Biochemist: The target is a translation elongation factor-like protein from Candidatus Ryanbacteria, and the sequence may be only one domain of it. The starting binder is a nanobody, a single antibody domain that reaches its target mainly through three variable loops, CDR1 to CDR3. Both chains are numbered sequentially from their first residue.

Target sequence: MEEKEIGTVTHYYNRAGVAVIKLADSIHIGDLVKFKKGSGDVEQAVVSLQIDHQNIPSAQRGAEVAMKVSEHVKPGTRITRLA

Starting nanobody: QVQLQESGGGLVQAGGSLRLSCAASGNDVSKSIFGWYRQAPGKERELVASISSKGRAVYADSVKGRFTISRDNAKNTVYLQMNSLKPEDTAVYYCAAARVSRSSGGPYGGRPYYYWGQGTQVTVSS

In silico complex, binder last:
Amino acid sequence: MEEKEIGTVTHYYNRAGVAVIKLADSIHIGDLVKFKKGSGDVEQAVVSLQIDHQNIPSAQRGAEVAMKVSEHVKPGTRITRLA
Amino acid sequence: QVQLQESGGGLVQAGGSLRLSCAASGNDVSKSIFGWYRQAPGKERELVASISSKGRAVYADSVKGRFTISRDNAKNTVYLQMNSLKPEDTAVYYCAAARVSRSSGGPYGGRPYYYWGQGTQVTVSS
């Protein structure tokens, strides 16, 4: 079973360690995601999601969300959800 | 199968520290992503920290700078060092694990598997 693409990174805030993601599918705290990088995929759990600086438990397709990320991801990076 | 057992909880005064341990057993534990969740009475379960198979950590804002997640793959153990504890940190803490397939179409198909420990109580008194 293949991974499902759920969005694309639109911006990265290096000081905060936060990626902004335009969602093409839903996402929830606790989901496992991969950032599809040419040097190798980076996997992590979704620990924090925010819209307008407010923590949210989930977001739907079409939303732009801020997510804490474990390492730098550049704009254009695709994100997949594992299950 | 992965089995998880938490330990290290207890009663501590505000400002104090505790270190939680999560002993893991089963297949390919080193390839799992681990998380620490907590749940206070009457509240939703909260994911406070996660550590990838490569040792990279992500933290919730509520604990950043006070809690540190780490892993020792030789001992198949994940730790949560909790410093500067506050009464609002009082909760049952659960260790959780998920596997991430390294290839599409493998036996697990990229689906996450969530395994949970029994929980350990942390109580922070004022």

What does the site look like?

Structural biologist: It is mostly a strand surface with loops at its edges. The target offers apolar side chains such as Leu32, Ala45, Val47 and Leu82, interspersed with charged ones: Asp31, Glu43, Lys68 and Glu71. In the starting complex, the binder's Ile33 packs on the target's Leu32, Glu43 and Gln44, while the binder's Arg56 forms a salt bridge with the target's Glu71. Structures and rankings alike are computed here; none of this has been measured.

Biochemist: Take the first mutant, made on the starting design, which is the current lead. It carries two substitutions, valine 29 to isoleucine in CDR1 and glycine 109 to serine in CDR3. How does it fare?

Structural biologist: It comes out level by the score, so the starting design stays the current lead. Neither Val29 nor Ile29 makes a steady contact with the target. Gly109 makes none either, and Ser109 only grazes the target's Glu2. With so little changed at the interface, a flat result is unsurprising.

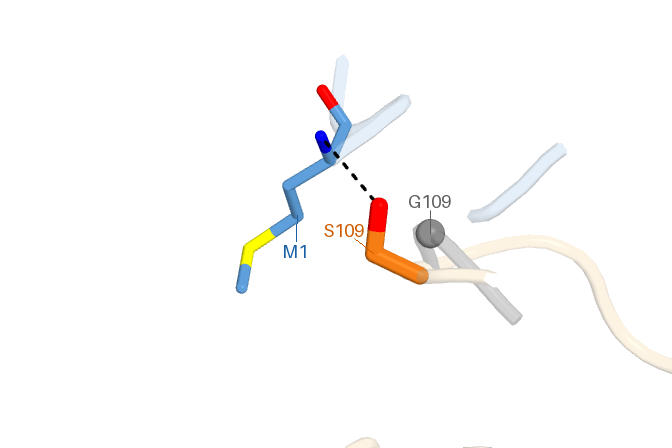
Close-up of glycine 109 to serine, with the old side chain in gray, the new one in orange and the target's Met1 in blue. Each close-up shows one of several predicted models, with close polar atoms joined by dashes; only those that persist from model to model count as bonds in the text.

Biochemist: On that same lead, what does serine 104 to glycine do in CDR3?

Structural biologist: Its predicted binding is about the same, and the lead is unchanged. Ser104 has only a marginal contact with the target's Met1, and Gly104 has none. The likely reading is that this side chain contributes little.

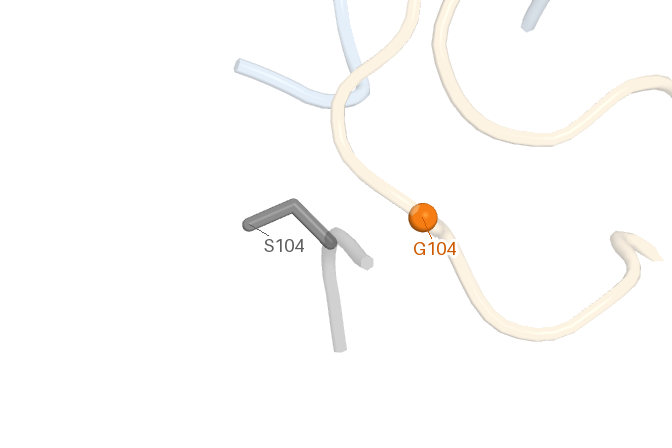
Close-up of serine 104 to glycine, with the old binder laid onto the new pose and no target residue near enough to draw.

Biochemist: Now CDR2, still on the starting design: arginine 56 to isoleucine?

Structural biologist: This mutant is far inferior by the score and is not carried forward. Arg56 packs on the target's Ser70 and Glu71 and pairs its positive charge with Glu71. With Ile56, the prediction no longer settles on a reliable placement, so there are no new contacts to interpret. A plausible reason is that isoleucine has no charge to offer Glu71.

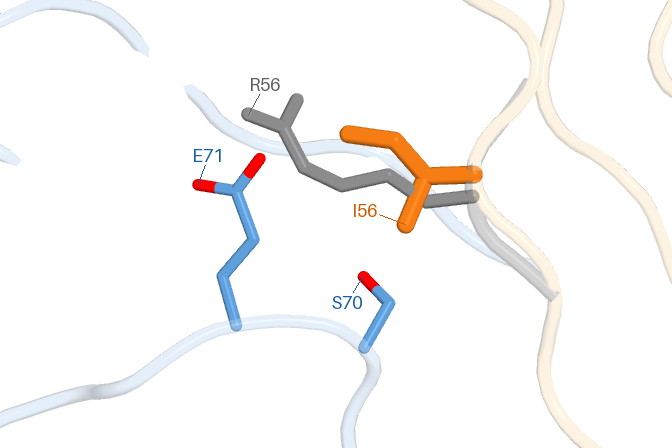
Close-up of arginine 56 to isoleucine, with the target's Ser70 and Glu71.

Biochemist: And tyrosine 114 to tryptophan, in CDR3 of the same lead?

Structural biologist: That is a better predicted binder, and it becomes the current lead. The side chain at 114 keeps its hydrogen bond to the backbone of the target's Gly30 and now also packs on the target's Ala45. Elsewhere, Ser53 loses its hydrogen bond to Glu43, and Val100 no longer packs on Glu43. Tryptophan's larger aromatic surface probably outweighs those losses.

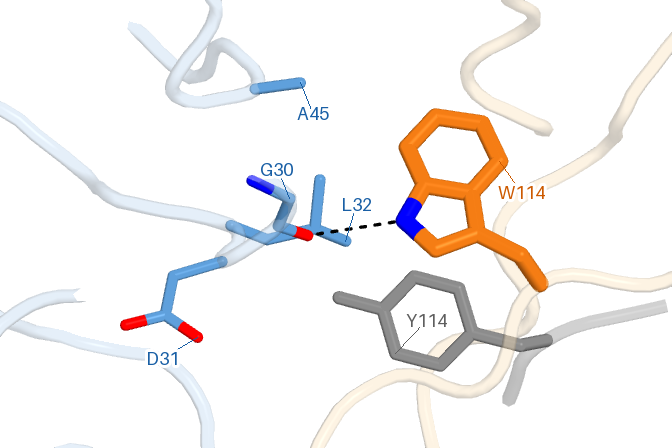
Close-up of tyrosine 114 to tryptophan, with the target's Gly30, Asp31, Leu32 and Ala45.

Biochemist: With Trp114 in place, the next mutant pairs serine 52 to asparagine in CDR2 with valine 100 to phenylalanine in CDR3. What is the verdict?

Structural biologist: The modelled interaction gets much stronger, and both substitutions enter the current lead. Ser52 only brushes the target's Glu43, whereas the Asn52 side chain hydrogen-bonds to that residue's backbone. Val100 packs on the target's Met1 and Leu82; Phe100 spreads over Glu3, Leu32, Val33, Lys34, Glu43 and Leu82. Trp114 also gains packing on Leu32, and Val58 trades Lys68 for Val69. Added polar and aromatic contact may both help, but this pair cannot divide the credit.

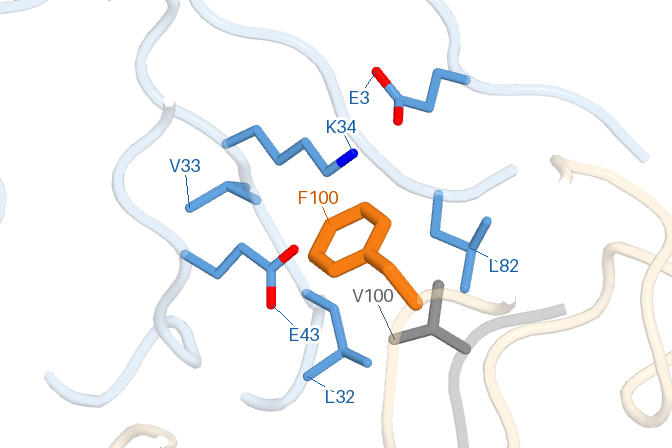
Close-up of valine 100 to phenylalanine, with the old binder laid onto the new pose and the target's Glu3, Leu32, Val33, Lys34, Glu43 and Leu82.

Biochemist: Suppose asparagine 52 goes back to serine in this lead, together with serine 104 to glycine. Then what?

Structural biologist: The mutant is inferior by the score, so the lead keeps Asn52 and Ser104. Ser52 gives up the hydrogen bond to the backbone of the target's Glu43 and is left with a glancing contact. Gly104 drops a similarly slight touch on Met1. The lost hydrogen bond is the likelier cause, since serine 104 to glycine alone was neutral in the starting design, though the pair does not prove it.

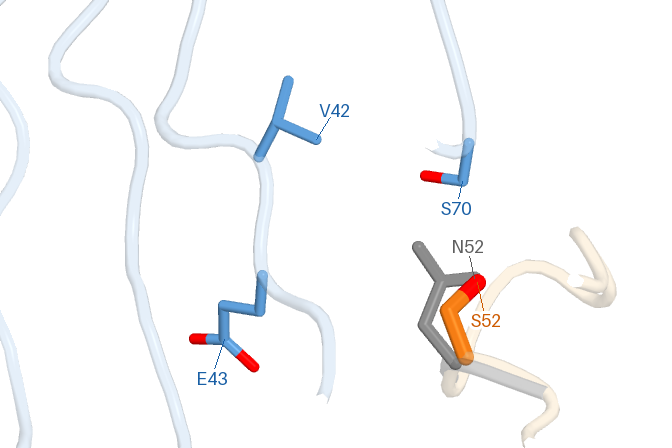
Close-up of asparagine 52 to serine, with the target's Val42, Glu43 and Ser70.

Biochemist: What about proline 112 to leucine, in CDR3 of the current lead?

Structural biologist: It is expected to hurt badly, and proline stays. Yet the contacts do not explain why: Pro112 and Leu112 each make only a slight contact with the target's Leu82. Proline is the more rigid residue, so loop shape could be involved, but that remains a guess.

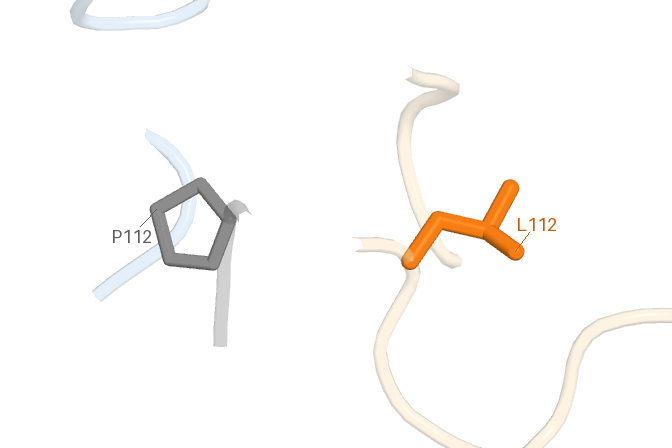
Close-up of proline 112 to leucine, with the old binder laid onto the new pose and no target residue near enough to draw.

Biochemist: In CDR1 of that lead, how does isoleucine 33 to aspartate do?

Structural biologist: It is a much poorer predicted binder, and the lead stands. Ile33 packs on the target's Glu43 and Gln44, but the Asp33 mutant has no dependable predicted placement. Aspartate swaps an apolar side chain for a negative one beside the negative Glu43, which probably suits this spot poorly.

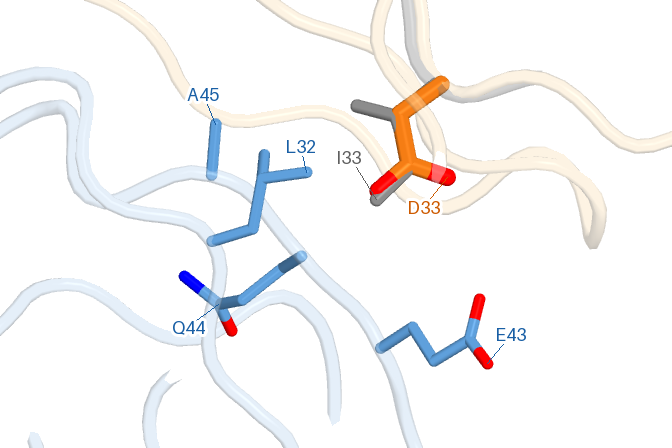
Close-up of isoleucine 33 to aspartate, with the variant laid onto the earlier design's pose and the target's Leu32, Glu43, Gln44 and Ala45.

Biochemist: Asparagine at 33 would be polar without the charge. The next mutant combines isoleucine 33 to asparagine with arginine 56 to serine. Does the lead change?

Structural biologist: No, the modelled interaction gets much weaker. Asn33 packs on the target's Leu32 and hydrogen-bonds to Glu43, while Ser56 replaces the salt bridge to Glu71 with a hydrogen bond. Ala98 and Trp114 both lose their packing on Leu32, and Arg111 now sits near the target's Arg81, a like charge. The new hydrogen bonds evidently do not compensate in the prediction, but the two substitutions cannot be judged separately.

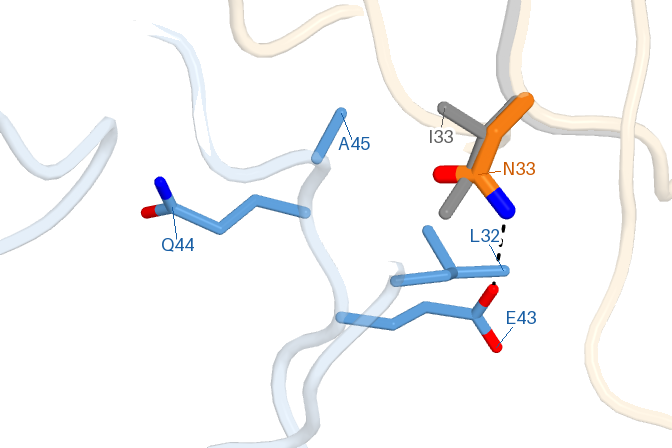
Close-up of isoleucine 33 to asparagine, with the target's Leu32, Glu43, Gln44 and Ala45.

Biochemist: Back to CDR2 of the lead: asparagine 52 to aspartate, joined by glycine 109 to leucine in CDR3?

Structural biologist: By the score this mutant is far inferior, and it is set aside. Asp52 loses the hydrogen bond to the backbone of the target's Glu43 and only skims Glu43 and Ser70. Residue 109 has no steady target contact as either glycine or leucine. A negative side chain near Glu43 is a plausible problem, but leucine 109 could also contribute.

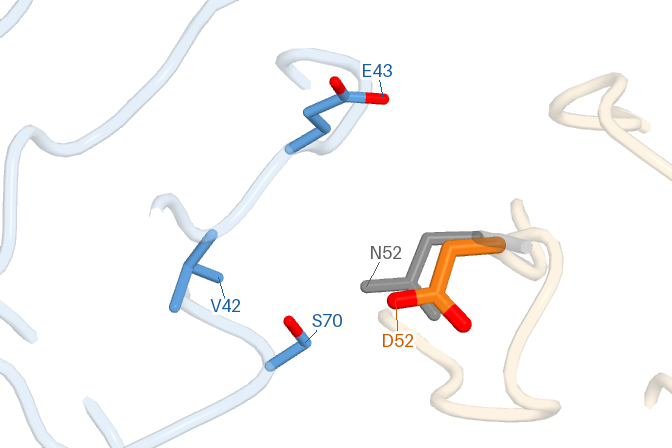
Close-up of asparagine 52 to aspartate, with the target's Val42, Glu43 and Ser70.

Biochemist: Then glycine 106 to serine, also in CDR3. What does the prediction say?

Structural biologist: It is expected to help, and Ser106 joins the current lead. The contacts offer no reason, because neither Gly106 nor Ser106 steadily touches the target. The gain is best recorded as unexplained.

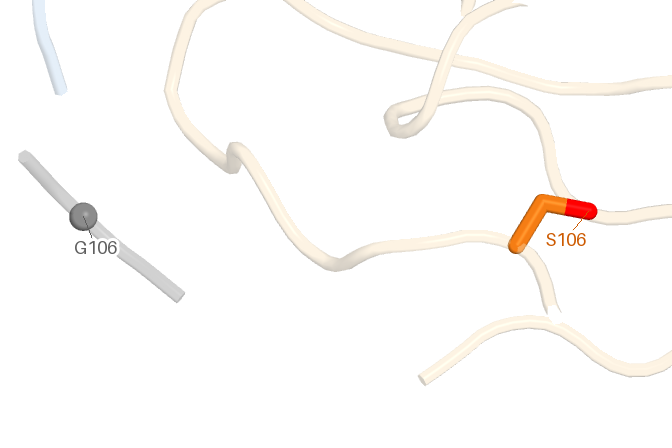
Close-up of glycine 106 to serine, with the old binder laid onto the new pose and no target residue near enough to draw.

Biochemist: On this updated lead, what happens with isoleucine 33 to threonine alone?

Structural biologist: The result is a far poorer predicted binder, so Ile33 remains. Ile33 packs on the target's Leu32, Glu43 and Gln44; Thr33 keeps only Leu32. Phe100 shifts too, losing Val33, Lys34 and Glu43 while gaining Ala83, and Val58 picks up Gln44 and Lys68. Threonine's smaller, more polar side chain probably fills this position less well.

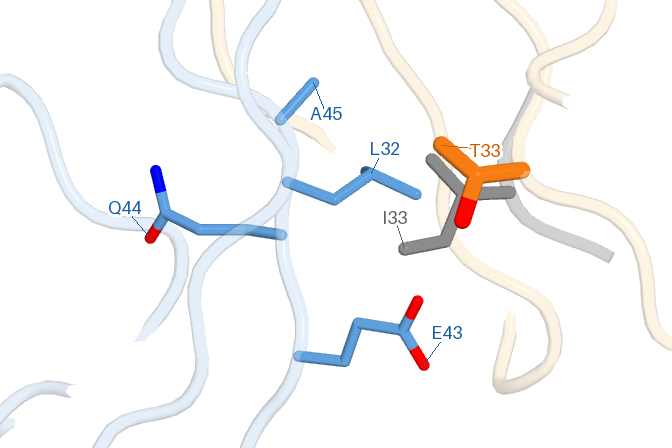
Close-up of isoleucine 33 to threonine, with the target's Leu32, Glu43, Gln44 and Ala45.

Biochemist: Leucine keeps the apolar character. What if isoleucine 33 to leucine is combined with arginine 56 to histidine?

Structural biologist: The modelled interaction becomes much weaker, and neither substitution is kept. Leu33 still packs on the target's Glu43 and Gln44 but loses Leu32. His56 hydrogen-bonds to Glu71, without the salt bridge or packing that Arg56 provides. Losing that charge pairing may matter most, but leucine 33 is not tested apart from it.

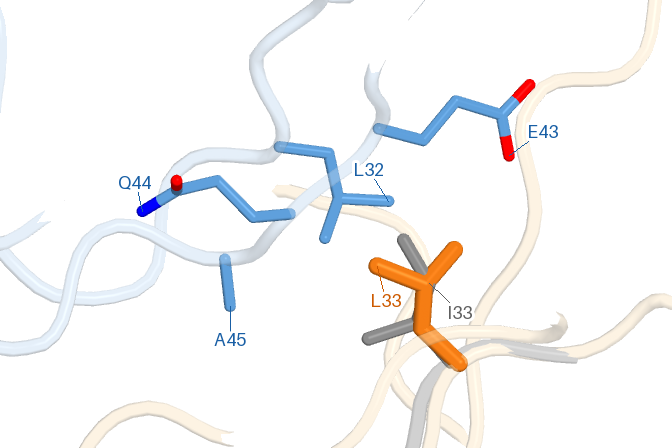
Close-up of isoleucine 33 to leucine, with the target's Leu32, Glu43, Gln44 and Ala45.

Biochemist: And isoleucine 33 to threonine again, this time with arginine 111 to tyrosine in CDR3?

Structural biologist: That mutant is inferior by a wide margin, leaving the lead as it was. Thr33 packs on the target's Leu32 and here hydrogen-bonds to Glu43. Arg111 packs on the target's His28 and Asp31 and forms a salt bridge with Asp31; Tyr111 packs on Ala83 instead. Since threonine 33 is already very unfavorable alone, the cost of tyrosine 111 cannot be read from this pair.

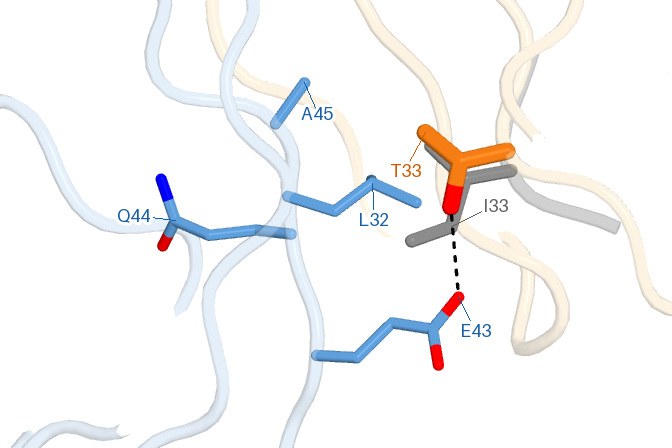
Close-up of isoleucine 33 to threonine in the mutant that also carries tyrosine 111, with the target's Leu32, Glu43, Gln44 and Ala45.

Biochemist: Two CDR2 substitutions next, asparagine 52 to methionine and arginine 56 to phenylalanine. Do they suit the lead?

Structural biologist: They are expected to hurt severely, and the lead keeps Asn52 and Arg56. The prediction gives no trustworthy placement for this mutant, so any new contacts are unknown. What is at stake is Asn52's hydrogen bond to the backbone of the target's Glu43 and Arg56's salt bridge with Glu71. Phenylalanine cannot replace that positive charge, a likely part of the problem.

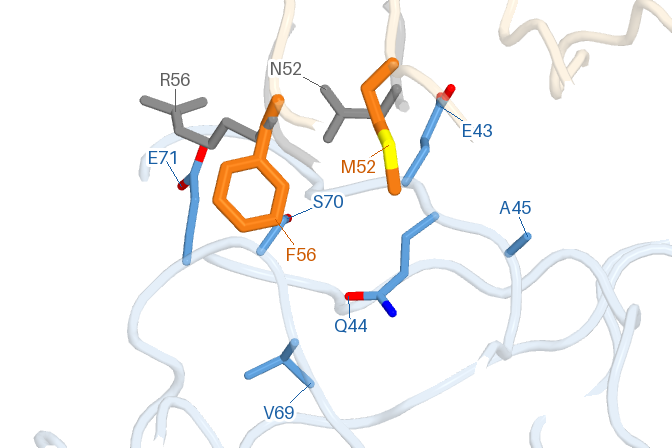
Close-up of asparagine 52 to methionine and arginine 56 to phenylalanine, with the target's Glu43, Gln44, Ala45, Val69, Ser70 and Glu71.

Biochemist: How does the lead respond to tryptophan 114 to valine?

Structural biologist: It becomes a far poorer predicted binder, so Trp114 stays. Trp114 hydrogen-bonds to the backbone of the target's Gly30 and packs on Leu32 and Ala45. Val114 has no steady contact with the target at all. Valine is smaller and its side chain cannot hydrogen-bond, which fits the loss.

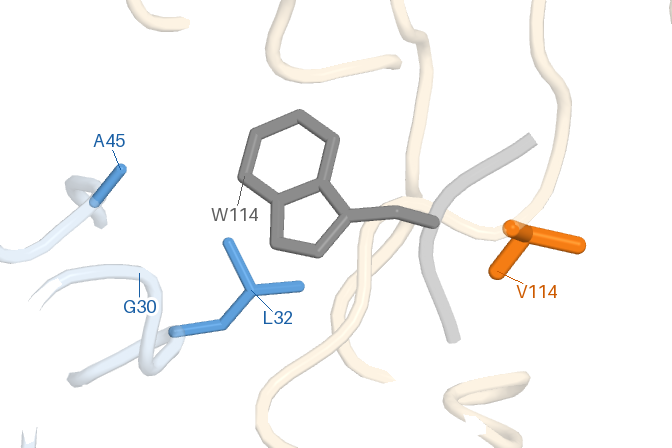
Close-up of tryptophan 114 to valine, with the target's Gly30, Leu32 and Ala45.

Biochemist: Phenylalanine 100 to glutamine, then, as a single substitution?

Structural biologist: It is inferior by the score, and Phe100 is retained. Phe100 covers the target's Glu3, Leu32, Val33, Lys34, Glu43 and Leu82, whereas Gln100 packs only on Met1. Trp114 also loses its packing on Leu32. Replacing an aromatic side chain with a polar one probably gives up much of the apolar contact.

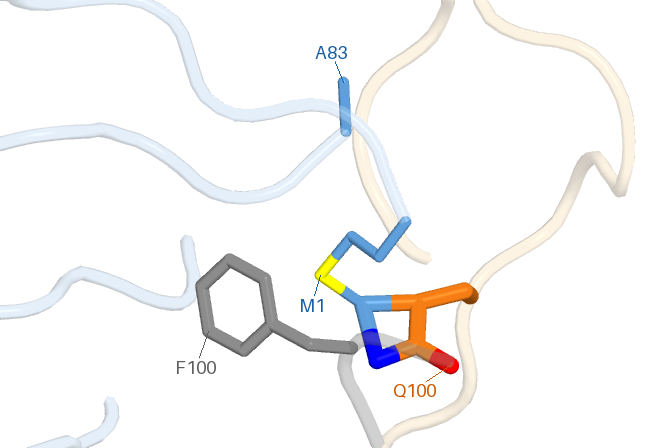
Close-up of phenylalanine 100 to glutamine, with the old binder laid onto the new pose and the target's Met1 and Ala83.

Biochemist: Elsewhere in CDR3, does arginine 102 to tyrosine change anything?

Structural biologist: No real difference is predicted, so the lead keeps Arg102. Both side chains make only a faint contact with the target's Met1. That fits a position with little influence on the interface.

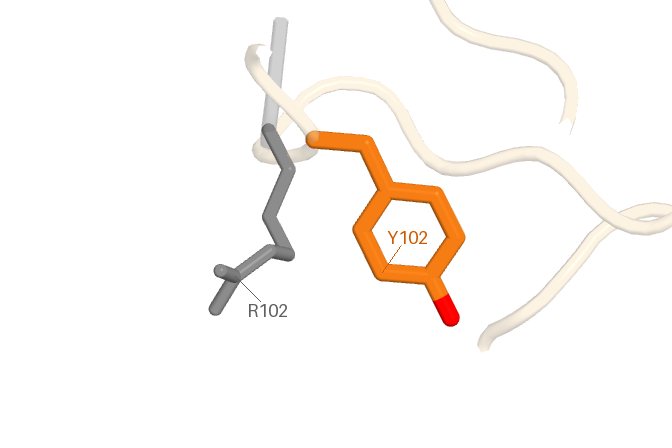
Close-up of arginine 102 to tyrosine, with no target residue near enough to draw.

Biochemist: What of serine 50 to tyrosine in CDR2, paired with arginine 111 to serine in CDR3?

Structural biologist: The modelled interaction is much weaker, and the lead is not replaced. Ser50 sits lightly against the target's Ala45 and Val47, and Arg111 has its salt bridge with Asp31. The mutant has no reliable predicted placement. Tyrosine's bulk and the lost arginine charge are both possible causes, and this pair does not separate them.

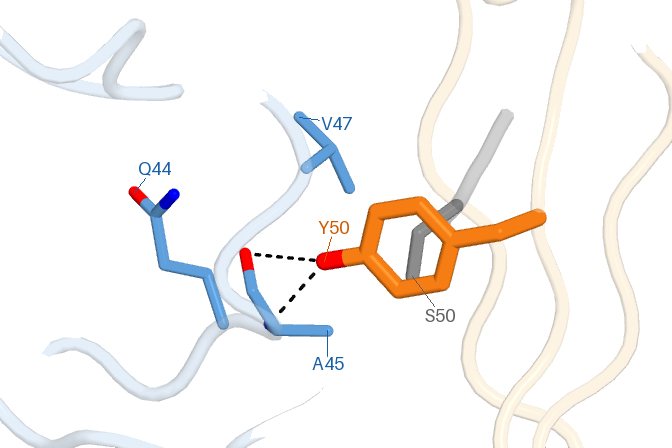
Close-up of serine 50 to tyrosine, with the target's Gln44, Ala45 and Val47.

Biochemist: Which design stands as the overall best, then?

Structural biologist: The lead with Asn52, Phe100, Ser106 and Trp114. It ranks far above the starting design, and its predicted interface is confident.

Final nanobody: QVQLQESGGGLVQAGGSLRLSCAASGNDVSKSIFGWYRQAPGKERELVASINSKGRAVYADSVKGRFTISRDNAKNTVYLQMNSLKPEDTAVYYCAAARFSRSSGSPYGGRPYWYWGQGTQVTVSS

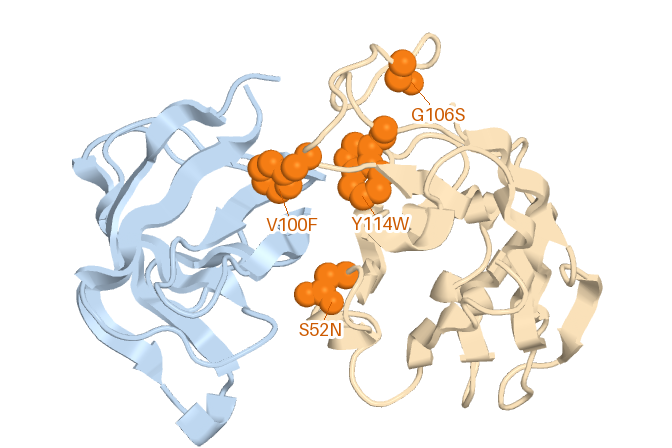
The whole final complex, with the target in pale blue, the binder in pale orange and the side chains that differ from the start as orange spheres.

Biochemist: What does this target want from a binder?

Structural biologist: The predictions favor an apolar and aromatic core framed by well-placed polar and charged contacts. At binder position 33, they favor isoleucine against the target's Leu32, Glu43 and Gln44. Aspartate and threonine each fail there alone; asparagine and leucine fail only in company with changes at 56, so their own costs are less certain.

At 100, a broad aromatic side chain is favored over glutamine, while its advantage over valine was seen only together with asparagine 52. At 114, tryptophan is preferred to tyrosine, and valine does badly. That position calls for aromatic surface plus a hydrogen bond to the backbone of the target's Gly30.

Biochemist: And the polar positions?

Structural biologist: Arginine at 56 looks important for pairing with the target's Glu71. Isoleucine fails there alone, and every mutant with serine, histidine or phenylalanine there also ranks far lower, though always with a second substitution. Asparagine at 52 is favored for its hydrogen bond to the backbone of Glu43, but every test of 52 involved a partner. Arg111 has a sensible salt bridge with Asp31, yet its importance is not isolated.

The predictions advise against putting negative charge near Glu43, giving up the positive charge at 56, or shrinking the side chain at 114. They also favor keeping proline 112 and serine 106, for reasons the contacts do not reveal. Positions 102 and 104 look tolerant of the single changes tried, so they offer freedom more than gain.